Engineer: The target is bacterial phosphoribosylglycinamide formyltransferase 1: MVLLGGFGIIREPLLSACPKGILSYHHGDMRKYRGMPPGLWELYHGEKEIGITVQRIAAGLDCGVPIVEKHLPIHPHDTLGTLKARLRQEDEDMLYAALKKVADPSFQPTPLQSLGKVYTFPNLRQWLVLNLRIAARRRRGTRATRSAEDRQPPRQQAVVKAHD

The starting design is a 74-residue minibinder: SELEARLRALLFALAFAKSEEEKERLRKQIEKVAEEMEKEEKENGKTDNPGLIKIAKLMVELSKQGIPVFFFYN

This is the structural model for those sequences.
């Protein structure tokens, strides 16, 4: 499901005309990660979890008031693709939760005390570093699995050796 | 599904409707499609996107209250 996307900066007259505000779906924790692309910089920096935020927007990029927030784990074998797929599985539930809160006349969201850095697309060097870090984390996950297997009887090593 | 695709199109149209007459027409169409999808769920057990029905009903209610809600990815 795709509701709305990529609207850019909303002009002040529109913001003033919508007293309950306009909702924006952000794959990130706005205290740490603002901007784009979704999931990339969390993976780049080795975060163990990623945030999802539905915000009521204000002037400026990703500086509105969060309505609904959730955090999901980032697994050692995650790629950018697997992480984005996991994030998309939450889209409908997050949207529904945000709509329920906006529909409640007693709801008063709490503004954030601090805002994270604004990110944009990586340059070539950053893209290469990202992919090396993803590969290294996957390799460490494989070594951790092998270490757990090495604590078991030697029969499993012989089976692997015969697989050719 | 055909009903799911139609519901998504109606929700998109409601978000950008400018007149109250157009909004009311779209709300009624959304309610009708949502009811059809609920009937299929009861008869066949499961729909492809049950969350979409809940979202559609809430968007209709917010529209009736004069609370326009737009969603977009950042």
């Amino acid at each position: 499901m795709v509701l709305l996307g990529g609207f850019g900066i909303i002009r002040e007259p529109l913001l003033s005309a919508c007293p309950k505000g306009i909702l924006s779906y952000h794959h990130g924790d706005m205290r740490k990660y603002r901007g784009m692309p979704p999931g990339l910089w969390e993976l780049y920096h080795g975060e163990k979890e990623i945030g999802i935020t539905v915000q009521r927007i204000a002037a400026g990029l990703d500086c509105g008031v969060p309505i609904v927030e959730k955090h999901l784990p980032i697994h050692p074998h995650d790629t950018l693709g697997t992480l984005k797929a996991r994030l998309r599985q939450e889209d409908e539930d997050m949207l529904y939760a945000a709509l329920k809160k906006v529909a409640d006349p007693s709801f008063q969201p709490t503004p954030l005390q601090s805002l994270g850095k604004v990110y944009t697309f990586p340059n070539l060097r950053q893209w290469l570093v990202l992919n090396l870090r993803i590969a290294a984390r996957r390799r460490r996950g494989t070594r951790a699995t092998r270490s757990a297997e090495d604590r078991q009887p030697p029969r499993q090593q012989a089976v692997v050796k015969a697989h050719d | 599904s055909e009903l799911e695709a139609r519901l998504r199109a109606l929700l998109f149209a409601l978000a950008f409707a400018k007149s109250e007459e157009e909004k009311e027409r779209l709300r009624k169409q959304i309610e009708k499609v949502a009811e059809e999808m609920e009937k299929e769920e009861k008869e066949n057990g499961k729909t492809d996107n049950p969350g979409l029905i809940k979202i559609a009903k809430l968007m209709v209610e917010l529209s009736k209250q004069g609370i326009p809600v737009f969603f977009f990815y950042n």

Which site are we considering?

Analyst: A largely hydrophobic target surface, comprising the strand from Leu23 to Tyr25, the stretch from Leu14 to Ile22, and a helical face from Arg88 to Ala103. All structures and binding changes here are computed, with none measured in a lab.

Engineer: The binder starts without a reliable pose, so its residues have no assignable contacts. What's the verdict on p.Gly51Arg/p.Val69Pro/p.Tyr73His, in its third helix and tail?

Analyst: Unfavourable, with weaker predicted binding. The pose remains uncertain, so contacts offer no explanation. We keep the start as the working design.

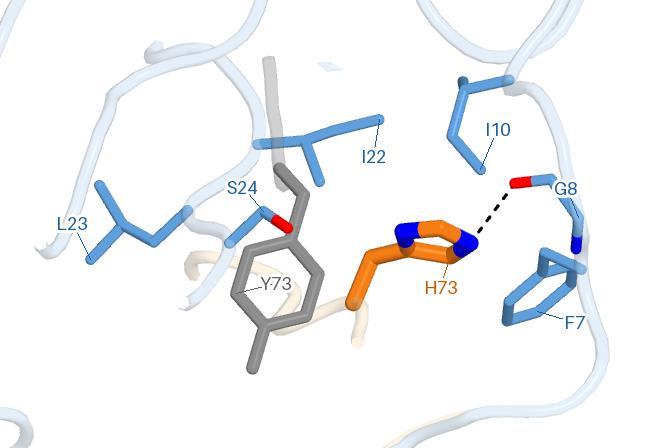
The p.Tyr73His mutation near target Ile22, Leu23 and Ser24, with the old binder laid onto the new pose (old side chain gray, new orange, target blue). Throughout, dashed lines are the polar contacts of just the one model drawn; some don't hold up in repeat predictions, and the text doesn't count them.

Engineer: Does p.Arg8Tyr/p.Phe70Ala/p.Phe72Leu, in the still unplaced first helix and tail, hold the target more firmly in the model?

Analyst: Yes, more firmly, and all three carry forward. Binder Ala70 and Leu72 pack against target Ile22 and form backbone hydrogen bonds with target Leu23, while binder Tyr8 finds no steady partner. Smaller side chains may let the tail lie along the strand, though no single mutation can be credited.

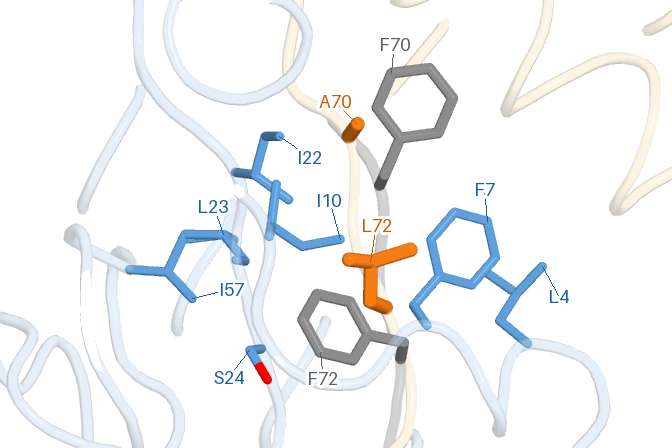
The p.Phe70Ala/p.Phe72Leu mutations near target Ile10, Ile22 and Leu23.

Engineer: Binder Phe12 has no consistent contact, while Phe71 rests on target Leu23 and Leu95. Does p.Phe12Tyr/p.Phe71Ile enhance predicted affinity?

Analyst: No, it's diminished, and the pose becomes uncertain. Isoleucine may fill the space by those leucines less well, but the other mutation could also contribute.

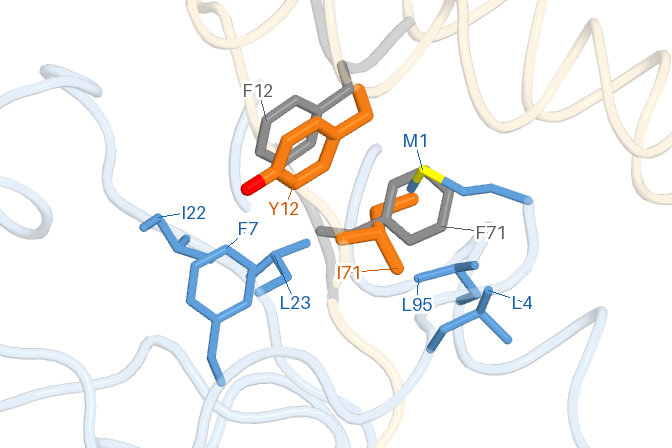
The p.Phe12Tyr/p.Phe71Ile mutations near target Leu4, Leu23 and Leu95.

Engineer: Binder Tyr73 only grazes target Val2 and Asp91. What's the verdict on p.Tyr73His alone?

Analyst: Favourable: modelled binding improves, and we keep it. The histidine just brushes target Met1 and Leu3, which hardly explains the gain. Its earlier failure came with other mutations and a different background.

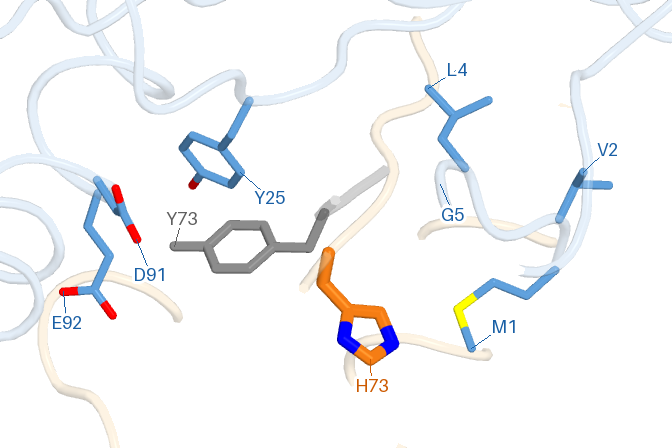
The p.Tyr73His mutation near target Met1, Val2 and Asp91.

Engineer: Neither Glu4 nor Lys18 of the binder steadily touches the target. I'm curious whether p.Glu4Lys/p.Lys18Gln tightens the predicted grip.

Analyst: It does, and both join the working design. Neither new residue makes a steady contact, but binder Phe12 now packs against target Leu3 and Leu4, while binder Asn49 loses its hydrogen bond to target Glu92. The benefit seems indirect.

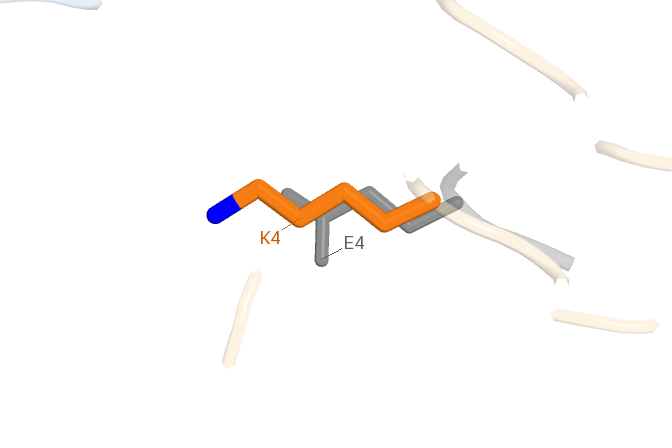
The p.Glu4Lys mutation, with no target residue close enough to draw.

Engineer: Binder Phe16 nestles among target Leu14, Ala17, Cys18 and Ile22, and binder Ala70 lies along target Ile22 and Leu23. Is computed affinity enhanced by p.Phe16Asn/p.Ala70Glu?

Analyst: No, it's greatly diminished, with no dependable pose. Both put polar groups against a greasy surface, so either could be responsible.

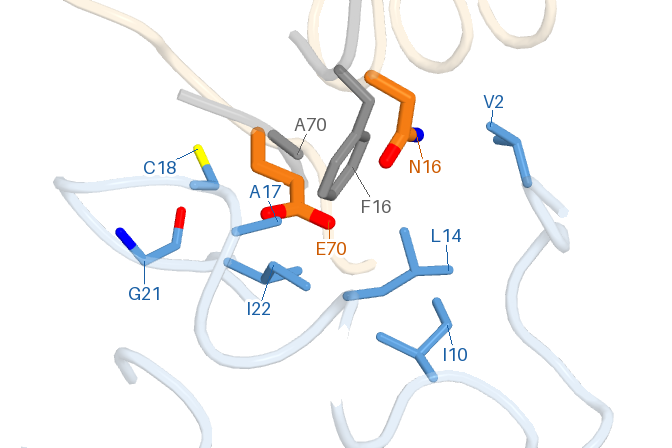
The p.Phe16Asn/p.Ala70Glu mutant laid onto the earlier pose, near target Leu14, Cys18 and Ile22.

Engineer: Leu58, in the binder's third helix, sits against target Tyr96, Leu99 and Lys100. How does p.Leu58Tyr fare?

Analyst: Neutral. Predicted binding is about unchanged, so leucine stays. Tyrosine meets the same residues, suggesting there is room for a ring but little reward.

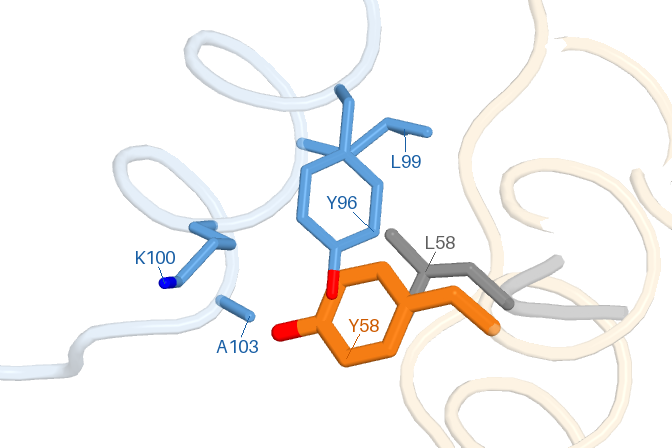
The p.Leu58Tyr mutation near target Tyr96, Leu99 and Lys100.

Engineer: Binder Lys54 leans on target Tyr96. Binder Leu72 touches target Ile10 and Ile22, besides its backbone bond to target Leu23. Does the model bind p.Lys54Glu/p.Leu72Glu more firmly?

Analyst: No, far less firmly, and it cannot place the binder confidently. A carboxylate beside isoleucines is probably costly, and glutamate may suit the tyrosine ring less than lysine does. We can't separate those effects.

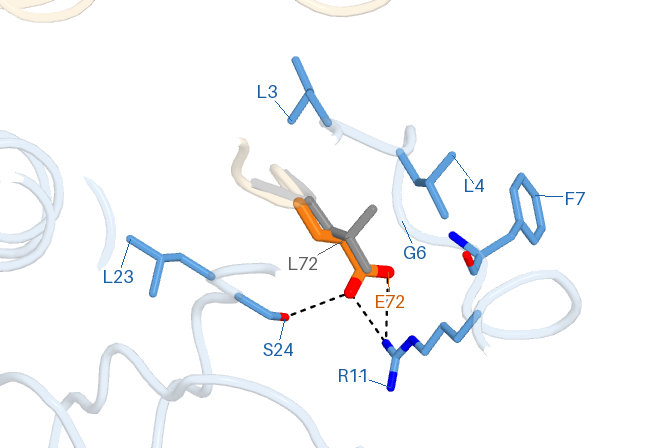
The p.Leu72Glu mutation near target Phe7, Leu23 and Ser24.

Engineer: Take binder Phe16 in its hydrophobic patch and Lys54 on target Tyr96 again. Does p.Phe16Met/p.Lys54Gln raise expected affinity?

Analyst: No, it falls sharply, leaving no trustworthy pose. Methionine lacks the flat ring and glutamine the positive charge, and either loss might matter.

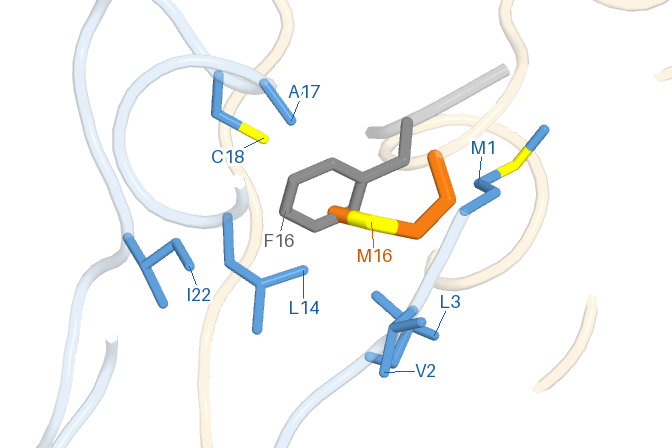
The p.Phe16Met mutation near target Leu14, Ala17, Cys18 and Ile22.

Engineer: Back to binder Leu58, against target Tyr96, Leu99 and Lys100. What's the verdict on p.Leu58Val?

Analyst: Very unfavourable, with much weaker predicted binding and an unresolved pose. Valine is shorter and branches near the backbone, so it may reach poorly and weaken the helix.

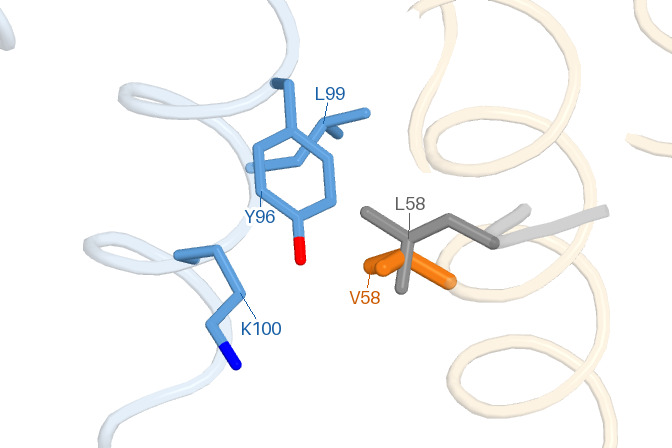
The p.Leu58Val mutation near target Tyr96, Leu99 and Lys100.

Engineer: Val69, in the binder's tail, contacts target Leu23, Leu99 and Val102. Would p.Val69Ala give a firmer modelled hold?

Analyst: No, a looser one. Alanine only skims target Cys18, Gly21 and Leu99. Binder Asn49 regains its bond to target Glu92, but binder Phe12 loses target Leu3 and binder Phe16 loses target Cys18. A methyl group probably underfills the space between strand and helix.

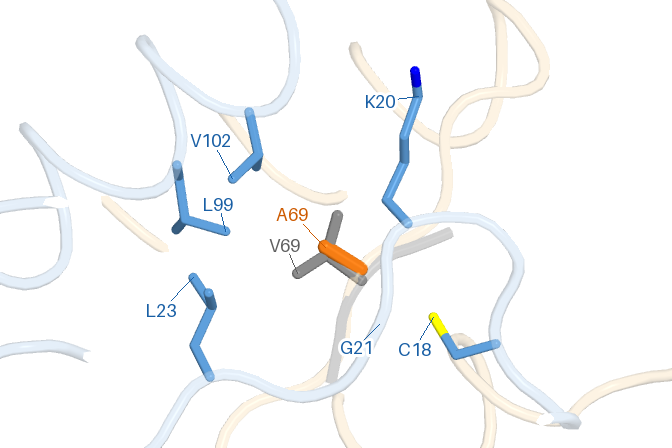
The p.Val69Ala mutation near target Leu23, Leu99 and Val102.

Engineer: Binder Phe16 covers target Leu14, Ala17, Cys18 and Ile22. Does p.Phe16Asn by itself enhance computed affinity?

Analyst: No, it's much diminished. Asparagine holds no steady contact and the pose shifts, taking binder Phe12 off target Leu4 and binder Leu72 off target Ile22. This mutation suffices to do the damage, suggesting that the ring anchors the binder.

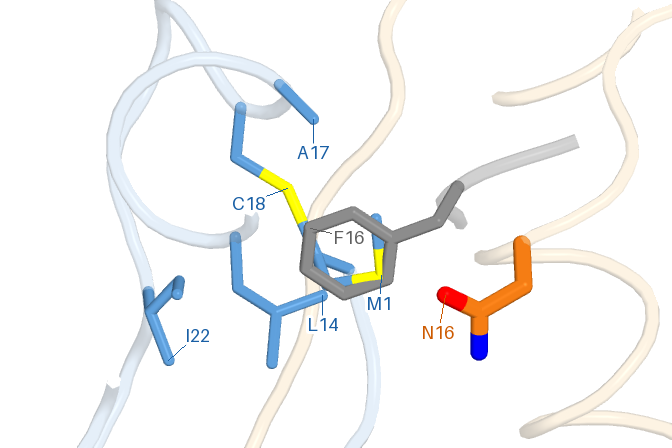
The p.Phe16Asn mutation near target Leu14, Ala17, Cys18 and Ile22.

Engineer: And the verdict on p.Leu58Met, where the binder's leucine meets target Tyr96, Leu99 and Lys100?

Analyst: Strongly unfavourable: predicted binding is far weaker. Methionine touches the same residues, so contacts don't explain it. With tyrosine tolerated and valine not, shape may matter more than hydrophobicity alone.

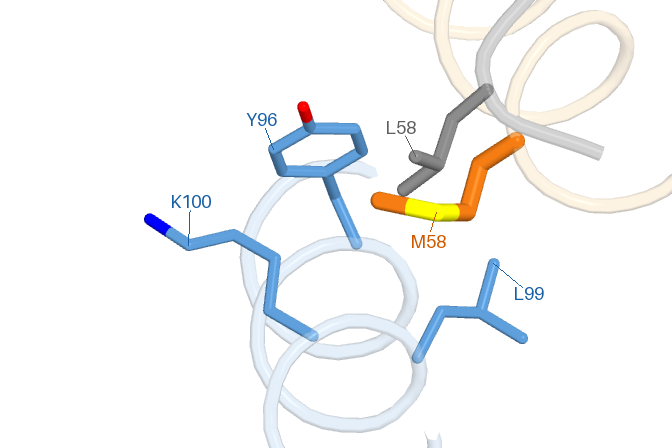
The p.Leu58Met mutation near target Tyr96, Leu99 and Lys100.

Engineer: Binder Ile55 packs against target Glu92, Leu95 and Tyr96, and binder Leu72 against target Ile10 and Ile22 while bonding to target Leu23. Is p.Ile55Leu/p.Leu72Pro predicted to bind more firmly?

Analyst: No, much less firmly, and the pose is in doubt. Proline has no amide hydrogen and could disrupt the strand pairing, though the helix mutation may share the blame.

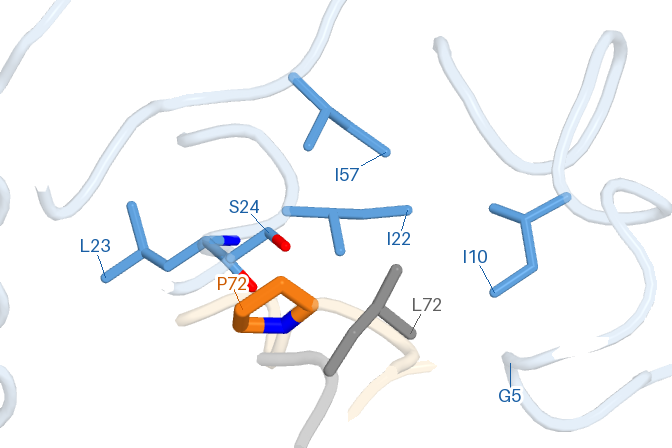
The p.Leu72Pro mutation, with the mutant laid onto the earlier pose, near target Ile10, Ile22 and Leu23.

Engineer: With binder Leu72 on those same target isoleucines, does p.Leu72Arg improve expected affinity?

Analyst: No, it's reduced. Arginine keeps the backbone bond to target Leu23, packs against target Phe7 and Ser24, and hydrogen-bonds to that serine and the target's Gly8 backbone. But it leaves both isoleucines, and the new bonds apparently don't compensate.

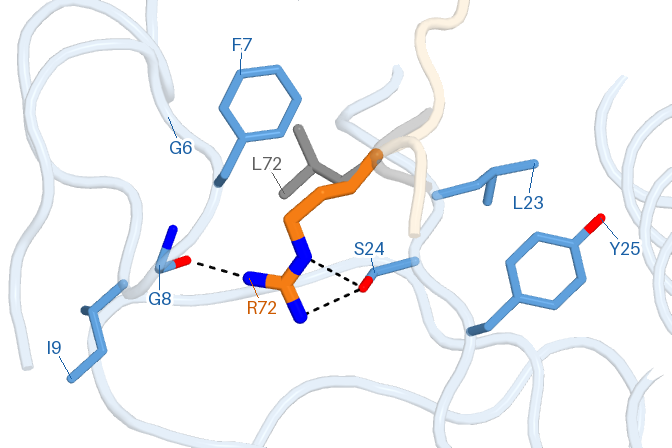
The p.Leu72Arg mutation near target Phe7, Gly8 and Ser24.

Engineer: Binder Pro68 lightly brushes target Cys18, Pro19 and Lys20. What's the verdict on p.Pro68Gly?

Analyst: Very favourable: modelled binding improves greatly, and this becomes the working design. Backbone hydrogen bonds appear between binder Gly68 and target Lys20, and between binder Ala70 and target Gly21. Binder Ile67 gains target Ala103, though binder Phe12 loses target Leu3. Glycine's flexibility and amide hydrogen probably let the backbone pairing extend.

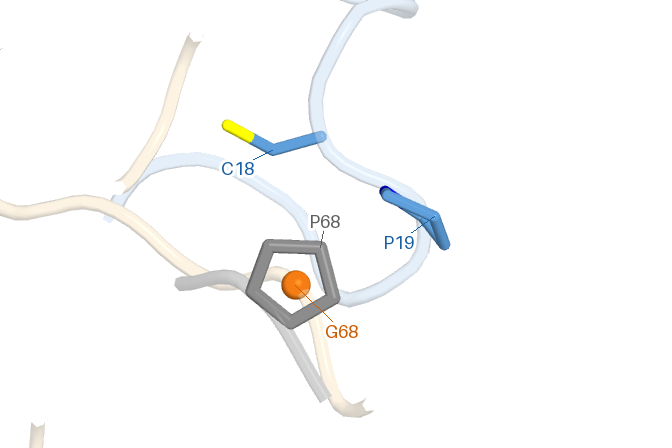
The p.Pro68Gly mutation near target Cys18 and Pro19.

Engineer: In the binder, Phe12 now lacks a steady partner, Leu58 still meets target Tyr96, Leu99 and Lys100, and Ile67 touches target Ala103. Does p.Phe12Val/p.Leu58Ile/p.Ile67Val strengthen the computed hold?

Analyst: No, it weakens greatly. Binder Val12 grazes target Met1 and Leu3, binder Ile58 keeps the leucine's partners, and binder Val67 switches to target Lys20. Binder Phe16 loses target Cys18 and Ile22, which may explain the drop, but no mutation is isolated.

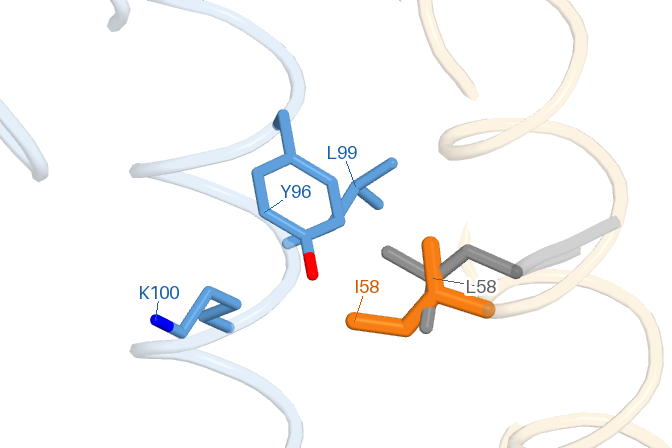
The p.Leu58Ile mutation near target Tyr96, Leu99 and Lys100.

Engineer: Binder Val69 now contacts target Lys20, Leu23 and Leu99. Does p.Val69Pro enhance predicted affinity?

Analyst: No, it's sharply diminished. Proline touches target Lys20, Leu99 and Val102 but leaves target Leu23, and binder Gly68 loses its backbone bond, while binder Lys4 gains a salt bridge with target Glu92. Like alanine, proline seems unable to fill valine's place, and it may also distort the tail.

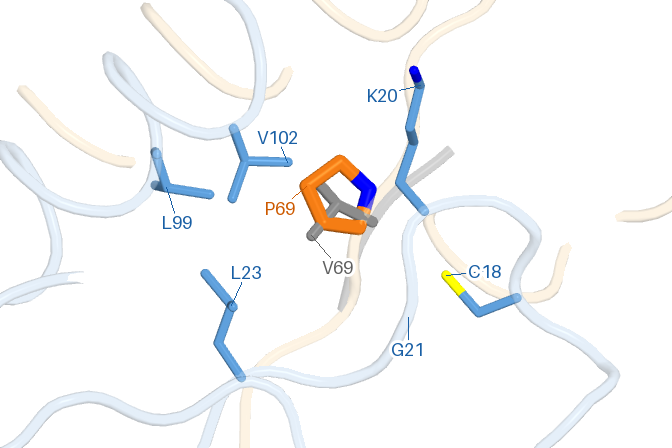
The p.Val69Pro mutation near target Lys20, Leu23, Leu99 and Val102.

Engineer: Which design comes out best overall?

Analyst: The one carrying p.Glu4Lys/p.Arg8Tyr/p.Lys18Gln/p.Pro68Gly/p.Phe70Ala/p.Phe72Leu/p.Tyr73His. It has a confident interface and far better predicted binding than the start.

Its sequence is: SELKARLYALLFALAFAQSEEEKERLRKQIEKVAEEMEKEEKENGKTDNPGLIKIAKLMVELSKQGIGVAFLHN

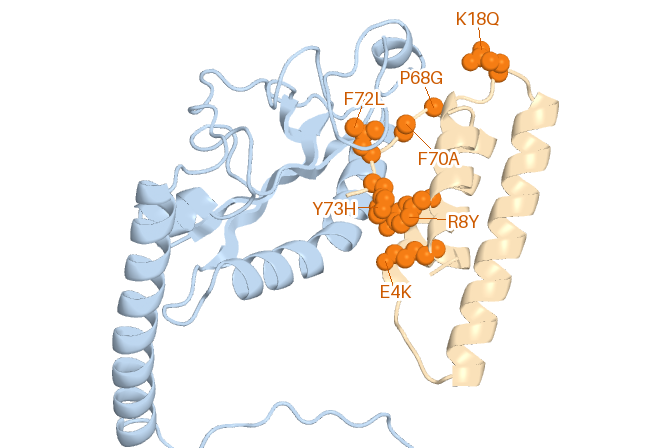
The whole final complex, with the target pale blue, the binder pale orange and side chains differing from the start as orange spheres.

Engineer: So what does this target want from a binder?

Analyst: The predictions favour a tail that pairs its backbone with target Lys20, Gly21 and Leu23. In the binder, that means flexible Gly68, small Ala70, and hydrophobic Val69, Phe71 and Leu72, with Asn74 hydrogen-bonding to target Asp91. They also favour an aromatic binder Phe16 on the patch around target Leu14 and Ile22.

Against the target's helix, binder Lys54, Ile55, Leu58, Met59 and Leu62 supply the packing, with Ile67 alongside. Position 58 accepts leucine or tyrosine, but not valine or methionine. Evidence for the side chains at binder positions 54, 55, 67, 70 and 71 comes only from combined mutations, and Met59, Leu62 and Asn74 are untested.

The predictions argue against proline in the paired tail, shrinking binder Val69, and putting polar or charged groups in place of binder Phe16 or Leu72, even when that adds hydrogen bonds.